Designing a minibinder against a TetR-family regulator

The target is a putative TetR-family transcriptional regulator from Actinomycetes.

Target sequence: MNTAESTGTELPAIDLAILAAGRDCVEEFGVRRTTLSEVARRAGVSRPTVYRRWPDTRSLIAELLVRELGQIVEDSVPTEGPARARLVEGIVTGAGELRSNPLFAKIFRIDTDLMLTYVFGRLGRNQRQLIEVFSAAIREGQQDGSIRAGDPEQLATMLLLIGQSTVQSANTVAHLLDDTGLDVELARVVDRYLRPDCA

Starting binder sequence: SSSSSSSFVALAIFVFNLGDIFNAFMSSSSDDDDDDDDDEALREDFVRLVKKLLENYSGSSSKNPPEEFLETFEKSLKQ

Co-folded model of the target and the binder:
């Protein structure tokens, strides 16, 4: 199994080729139908060569996910301005990356039944934690005057519902509202929802 | 967490959804023989890598993610 230190530095060209093939397989077939045999075939290497680096499909996919997060973190630009502006940009950026990133979009689409169980049956643990993060950001904006009065947890819950809906349903409405338009309209909705009454 | 919470919103969205994705693929994988020790090692490596990325991000901005944020993420992957 590769270590985080090896993943965080330059990898050998062969390891990069295997990861690129693995990413292509997941984007094409999804996680459940990706096999190390197919990854090896696409990378032009033997199956033992792949197995020595990643003993199973799960370890390969876990590394793909972490490397994608690392790229998103490296590409991130610190946001500026009052808390409302920073929260709006954070939600639009986060939802947009989940929606438009080919790896994440494919994984989300394959697990739609699981996501529907969490959304319609009960809030998941990670969703409750997002509500807490949004609530803290909302309280910050209420203190700096950029976000209107109201129960921070209720406002945060509504933002979670709106944001997640744009990620989950974007493909359904793509011919009416494309990705760029969705980003613009999501920003407008969240900003106006949070904006103080006085102008 | 109070003064910097709005600055971590996008990161939180990525990290917590990444955790959900990881849990889904761990439960739905049909790879070779699974071993509880192998599963635990993979989970620990994943948590360690994510924590390191978050620490590097915070060091760059001189603000740290809330400690509870990192602990909640780790717990969501183990249970």
């Amino acid at each position: 199994m590769n270590t985080a230190e090896s993943t965080g530095t330059e990898l050998p060209a062969i390891d990069l080729a295997i990861l690129a093939a693995g990413r292509d397989c997941v984007e094409e077939f999804g996680v459940r139908r990706t096999t190390l045999s197919e990854v090896a075939r696409r990378a032009g290497v033997s199956r033992p060569t792949v197995y020595r680096r990643w003993p199973d499909t799960r370890s390969l996919i876990a590394e793909l996910l972490v490397r994608e997060l690392g790229q998103i973190v490296e590409d991130s630009v610190p946001t500026e301005g009052p808390a409302r502006a920073r929260l709006v940009e954070g939600i639009v950026t986060g939802a947009g990356e989940l929606r438009s990133n080919p790896l994440f979009a494919k994984i989300f689409r394959i697990d739609t039944d699981l996501m529907l169980t969490y959304v319609f049956g009960r809030l998941g643990r990670n969703q409750r934690q997002l509500i807490e993060v949004f609530s803290a950001a909302i309280r910050e904006g209420q203190q700096d005057g950029s976000i209107r009065a109201g129960d921070p947890e209720q406002l945060a819950t509504m933002l979670l519902l709106i944001g997640q809906s744009t990620v989950q349903s974007a493909n359904t409405v793509a011919h009416l509202l494309d990705d760029t338009g969705l980003d613009v309209e999501l920003a407008r909705v969240v900003d106006r929802y949070l904006r103080p009454d006085c102008a | 967490s109070s003064s910097s919470s709005s600055s971590f919103v996008a990161l939180a969205i990525f990290v917590f959804n990444l955790g959900d994705i990881f849990n889904a693929f761990m439960s739905s994988s049909s790879d070779d023989d699974d071993d509880d020790d192998d599963d635990e090692a993979l989970r620990e490596d994943f948590v360690r890598l994510v924590k390191k990325l978050l620490e590097n991000y915070s060091g760059s901005s001189s603000k740290n993610p809330p400690e509870e944020f990192l602990e909640t993420f780790e717990k969501s992957l183990k249970q």

Every structure here is predicted, and every verdict on binding is computed from those structures rather than measured.

So if I introduce Ile13→Lys/Gly19→Ala/Phe25→Leu into the starting binder, our first reference, does binding go down?

Prediction: Yes, it drops sharply, and no reliable bound arrangement emerges. In the reference, binder Ile13 sits among target Ile91, Gly94, Leu98 and Phe134, a greasy setting that probably rejects lysine's charge. Leucine also shrinks the side chain resting on target Val31, Arg58 and Ile61, while Gly19 only grazes target Asn126. The reference stays.

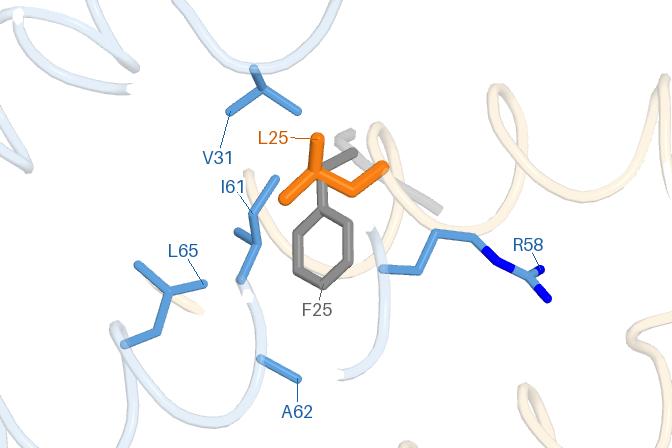
Phe25→Leu overlaid near target Val31, Arg58 and Ile61, with the old side chain gray, the new one orange and target residues blue. Throughout, dashed lines are the polar contacts of just the one model drawn; the text counts only contacts that most of the models share.

True or false: relative to the reference, Ile13→Tyr/Asn17→Tyr would favor binding.

Prediction: False; it would disfavor binding. Both original side chains touch target Leu98 from the binder's first helix. Two bulky rings may crowd that spot, though the variant cannot be placed with confidence.

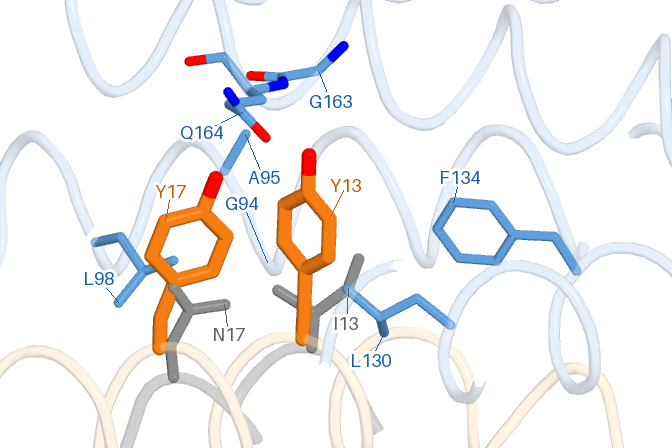
Ile13→Tyr/Asn17→Tyr near target Gly94, Leu98 and Phe134.

What effect does Ala12→Arg/Asn17→Gln/Ser29→Asp have on binding?

Prediction: Binding suffers greatly. In the reference, these positions meet target Val133, the Leu98 and Phe108 pair, and Arg58, respectively. Longer side chains at 12 and 17 may not fit, but without a dependable complex that remains a guess.

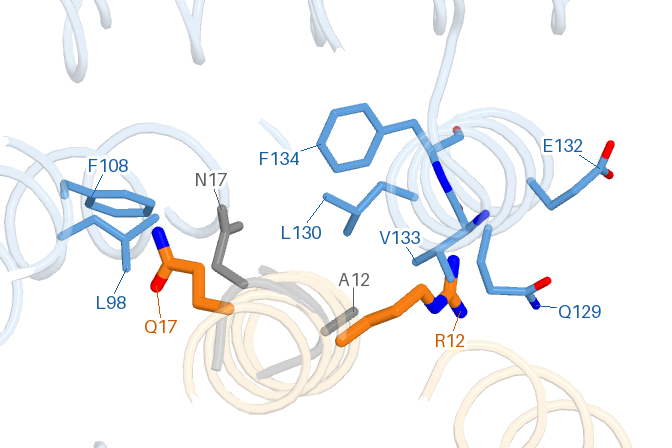
Ala12→Arg/Asn17→Gln overlaid near target Leu98, Phe108 and Val133.

How would Val9→Leu/Ser29→Glu/Asp34→Tyr change the binder's engagement with the target?

Prediction: It weakens engagement and leaves the binder's placement uncertain. Binder Val9 fits against target Leu87, Gly90 and Phe134, where leucine may be too large. In the binder's loop, Ser29 touches target Arg58 and Asp34 forms a salt bridge with it, which tyrosine cannot do. Any of the three mutations could contribute.

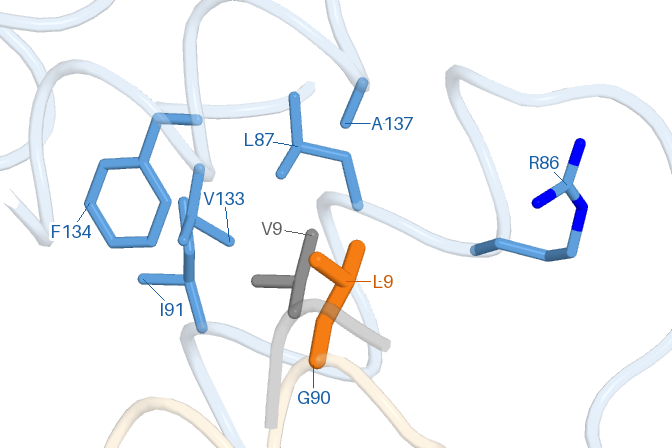
Val9→Leu near target Leu87, Gly90 and Phe134.

Phe14→Leu/Leu49→Arg/Thr72→Asn: good idea or bad idea for binding?

Prediction: Good idea; modelled affinity rises greatly. Binder Leu14 keeps target Ile72 and Glu97 as neighbors and trades Gly94 for Leu69 and Leu98, natural partners for a branched hydrocarbon. On the second helix, Arg49 still leans on target Val66 while its charged tip pairs with Glu63. On the third, Asn72 adds a hydrogen bond to target Gln129. The credit cannot be divided, and all three enter the new reference.

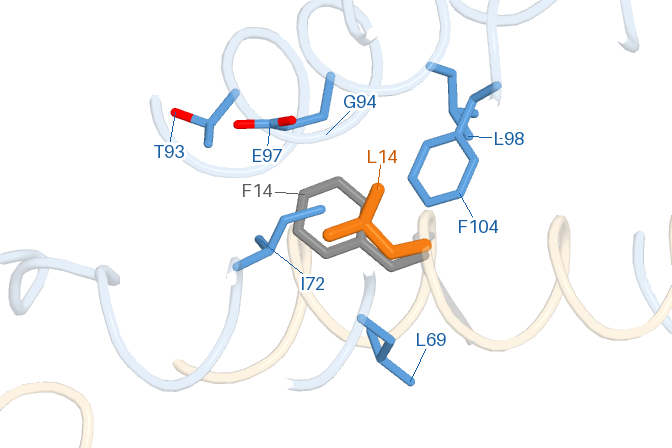
Phe14→Leu near target Leu69, Ile72, Glu97 and Leu98.

Does Phe16→Tyr/Asn23→Thr/Met26→Asn make this binder stickier?

Prediction: No, less sticky. Binder Tyr16 still lies against target Asn126, Gln129 and Leu130, but its backbone hydrogen bond with Asn126 is gone. The short Asn26 hardly reaches target Arg58, where methionine rested. These losses may outweigh Thr23's closer contact with target Tyr118.

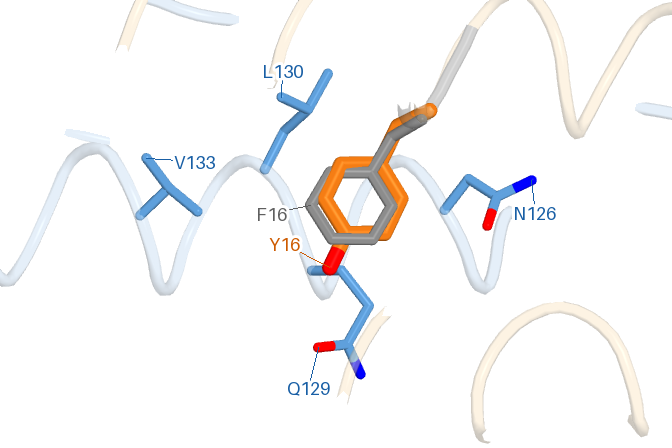
Phe16→Tyr near target Asn126, Gln129 and Leu130.

If I introduce Ser4→Val/Phe46→Thr/Gly59→Asn, does binding go down?

Prediction: Yes, it drops. Binder Val4 gains backbone hydrogen bonds with target Arg86 and Glu140, and Asn59 finds no lasting partner. Thr46 only skims target Ala62 and Val66, which phenylalanine covered; a small polar residue may suit that nonpolar patch poorly.

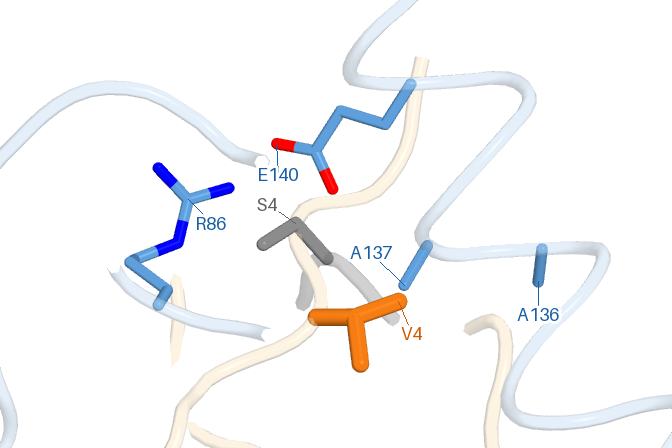
Ser4→Val near target Arg86, Ala136, Ala137 and Glu140.

True or false: Ser7→Asp/Phe46→Glu would favor binding.

Prediction: False; it would strongly disfavor binding, with no trustworthy complex to inspect. Binder Ser7 hydrogen-bonds to target Arg86, so aspartate looks plausible there. Glutamate at 46, however, would bring charge to target Ala62 and Val66, making it the likelier culprit.

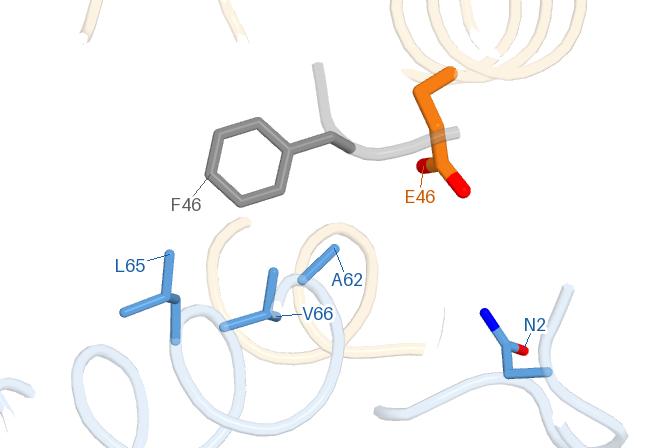
Phe46→Glu overlaid near target Ala62, Leu65 and Val66.

How would you characterize the effect of Ala10→Met/Phe46→Leu?

Prediction: Favorable; binding improves, and this becomes the reference. Binder Met10 keeps alanine's contacts with target Gly90 and Thr93 and stretches to Ile72, plausibly burying more nonpolar surface. Leu46 only brushes target Val66, so close packing there seems dispensable. Unlike threonine and glutamate, leucine keeps the position hydrophobic, though no step isolates that effect.

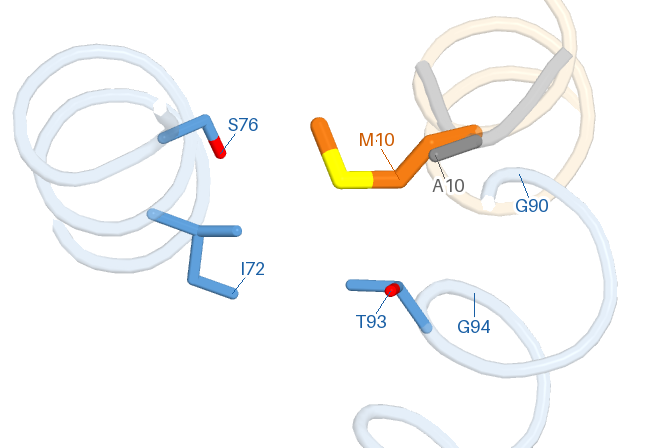
Ala10→Met near target Ile72, Gly90 and Thr93.

How would Leu11→Phe/Leu42→Ile/Asn72→Ser change engagement?

Prediction: It weakens engagement. Binder Phe11 still meets target Val73, and Ser72 retains the hydrogen bond to target Gln129. Ile42, branching nearer its backbone, keeps target Arg58 but loses Ser59. Binder Ser5 also lets go of target Ala136, Ala137 and Glu140, so the cost may be spread out.

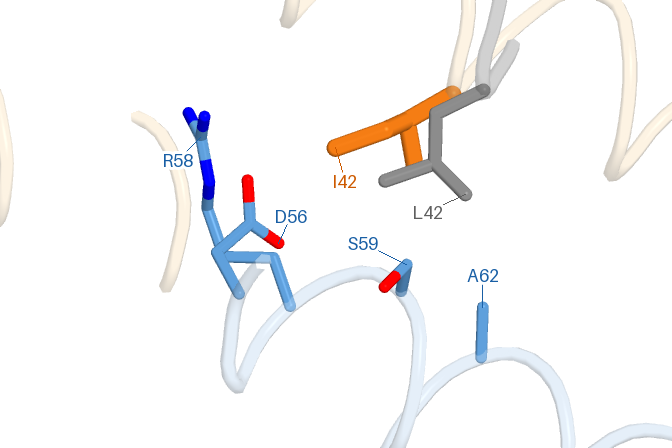
Leu42→Ile near target Arg58 and Ser59.

Ser6→Phe/Asp20→Gln/Ser30→Asp: good idea or bad idea?

Prediction: Bad idea; binding drops. Binder Ser6 tucks against target Ala83 and Ala137 and hydrogen-bonds to Arg86 and Glu140. Phenylalanine merely rests on Arg86, and neighboring binder Ser5 loses its hold, suggesting that this site prefers something small and polar. Gln20 still hydrogen-bonds to target Asn126, and position 30 stays off the interface.

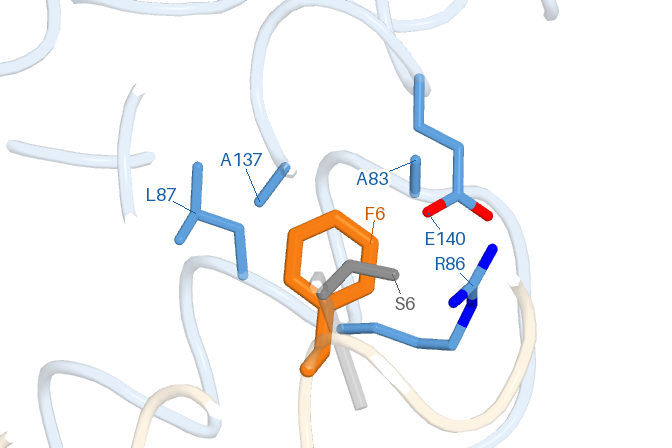
Ser6→Phe near target Ala83, Arg86 and Glu140.

Does Phe25→Asp/Ser29→Trp make the binder stickier?

Prediction: No, far less sticky. Binder Phe25 covers target Val31, Arg58 and Ile61, whereas aspartate holds on to nothing, even with that arginine nearby. Trp29 reaches target Val31 but apparently cannot compensate. Together with the earlier leucine variant, this suggests that the ring at 25 matters.

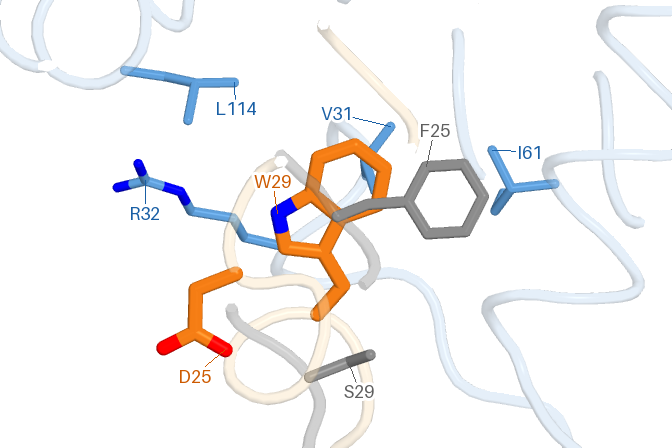
Phe25→Asp/Ser29→Trp overlaid near target Val31, Arg32 and Ile61.

So if I introduce Met26→Val/Asn72→Ala, does binding go down?

Prediction: Yes, it drops. Binder Ala72 still touches target Gln129, but its methyl group cannot supply the hydrogen bond. Val26, like asparagine earlier, is shorter than methionine and scarcely reaches target Arg58. Either loss could be responsible.

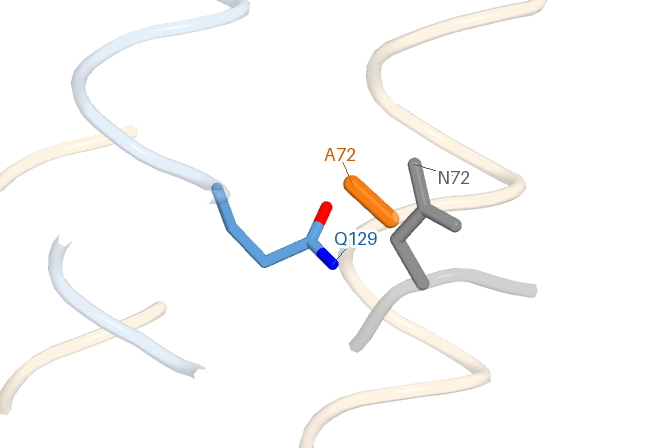
Asn72→Ala beside target Gln129.

True or false: Phe22→Tyr/Ser61→Val would favor binding.

Prediction: True, and both join the reference. Neither ring at binder position 22 makes lasting contact with the target. Val61 meets target Pro78 as serine did, perhaps offering its nonpolar ring a better match. Elsewhere, binder Ile21 gains target Phe104, and binder Met10 swaps target Ile72 for Ser76. The contacts do not clearly explain the gain.

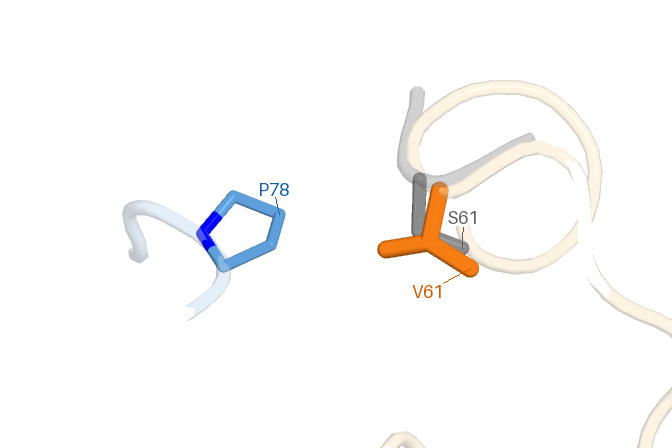
Ser61→Val beside target Pro78.

What effect does Phe16→Leu/Lys75→Arg have on binding?

Prediction: Unfavorable; binding suffers, and the reference stands. Binder Leu16 keeps target Asn126, Gln129 and Leu130 as neighbors and even adds a backbone hydrogen bond with Asn126, though it offers less surface than a ring. Arg75 brings positive charge close to target Arg125, which lysine only grazed, so repulsion may contribute.

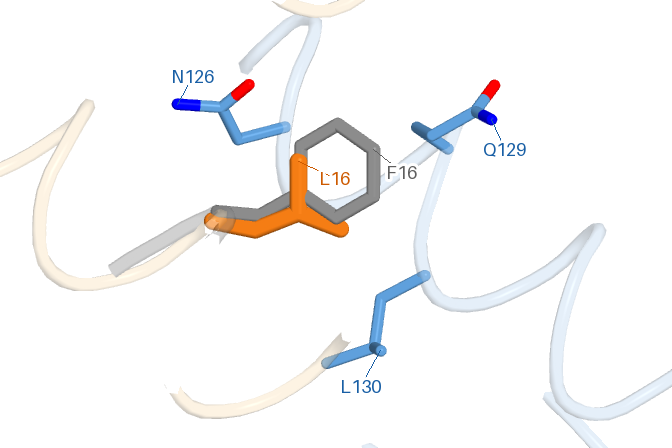
Phe16→Leu near target Asn126, Gln129 and Leu130.

The best design overall carries Ala10→Met/Phe14→Leu/Phe22→Tyr/Phe46→Leu/Leu49→Arg/Ser61→Val/Thr72→Asn and is predicted to bind far better than the start.

Its sequence: SSSSSSSFVMLAILVFNLGDIYNAFMSSSSDDDDDDDDDEALREDLVRRVKKLLENYSGSVSKNPPEEFLENFEKSLKQ

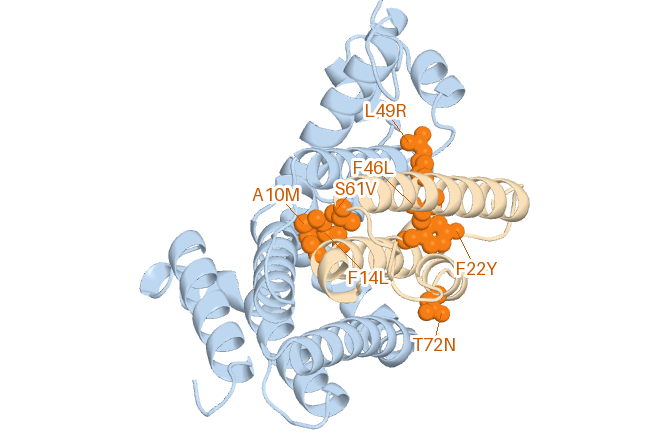
The final complex, with the target pale blue, the binder pale orange and mutated side chains as orange spheres.

What, then, does this target want? Every step combines mutations, so lessons about single positions are inferences. The predictions favor a first helix with a well-fitted hydrophobic face: compact Val9 and Ala12, branched Ile13 and Leu14 by target Leu98, a long Met10, Ile21 by target Phe108, and phenylalanines at 16 and 25. Binder Met26 and Leu42, with nonpolar residues at 46 and 61, appear to support it.

Around that face, the predictions favor polar partners: binder Ser6 for target Arg86 and Glu140, Asp20 for target Asn126, Arg49 for target Glu63, and Asn72 for target Gln129. They disfavor designs with charge at binder positions 13, 25 or 46, extra bulk at 6, 9, 12, 13 or 17, shorter side chains at 26, or an arginine facing target Arg125.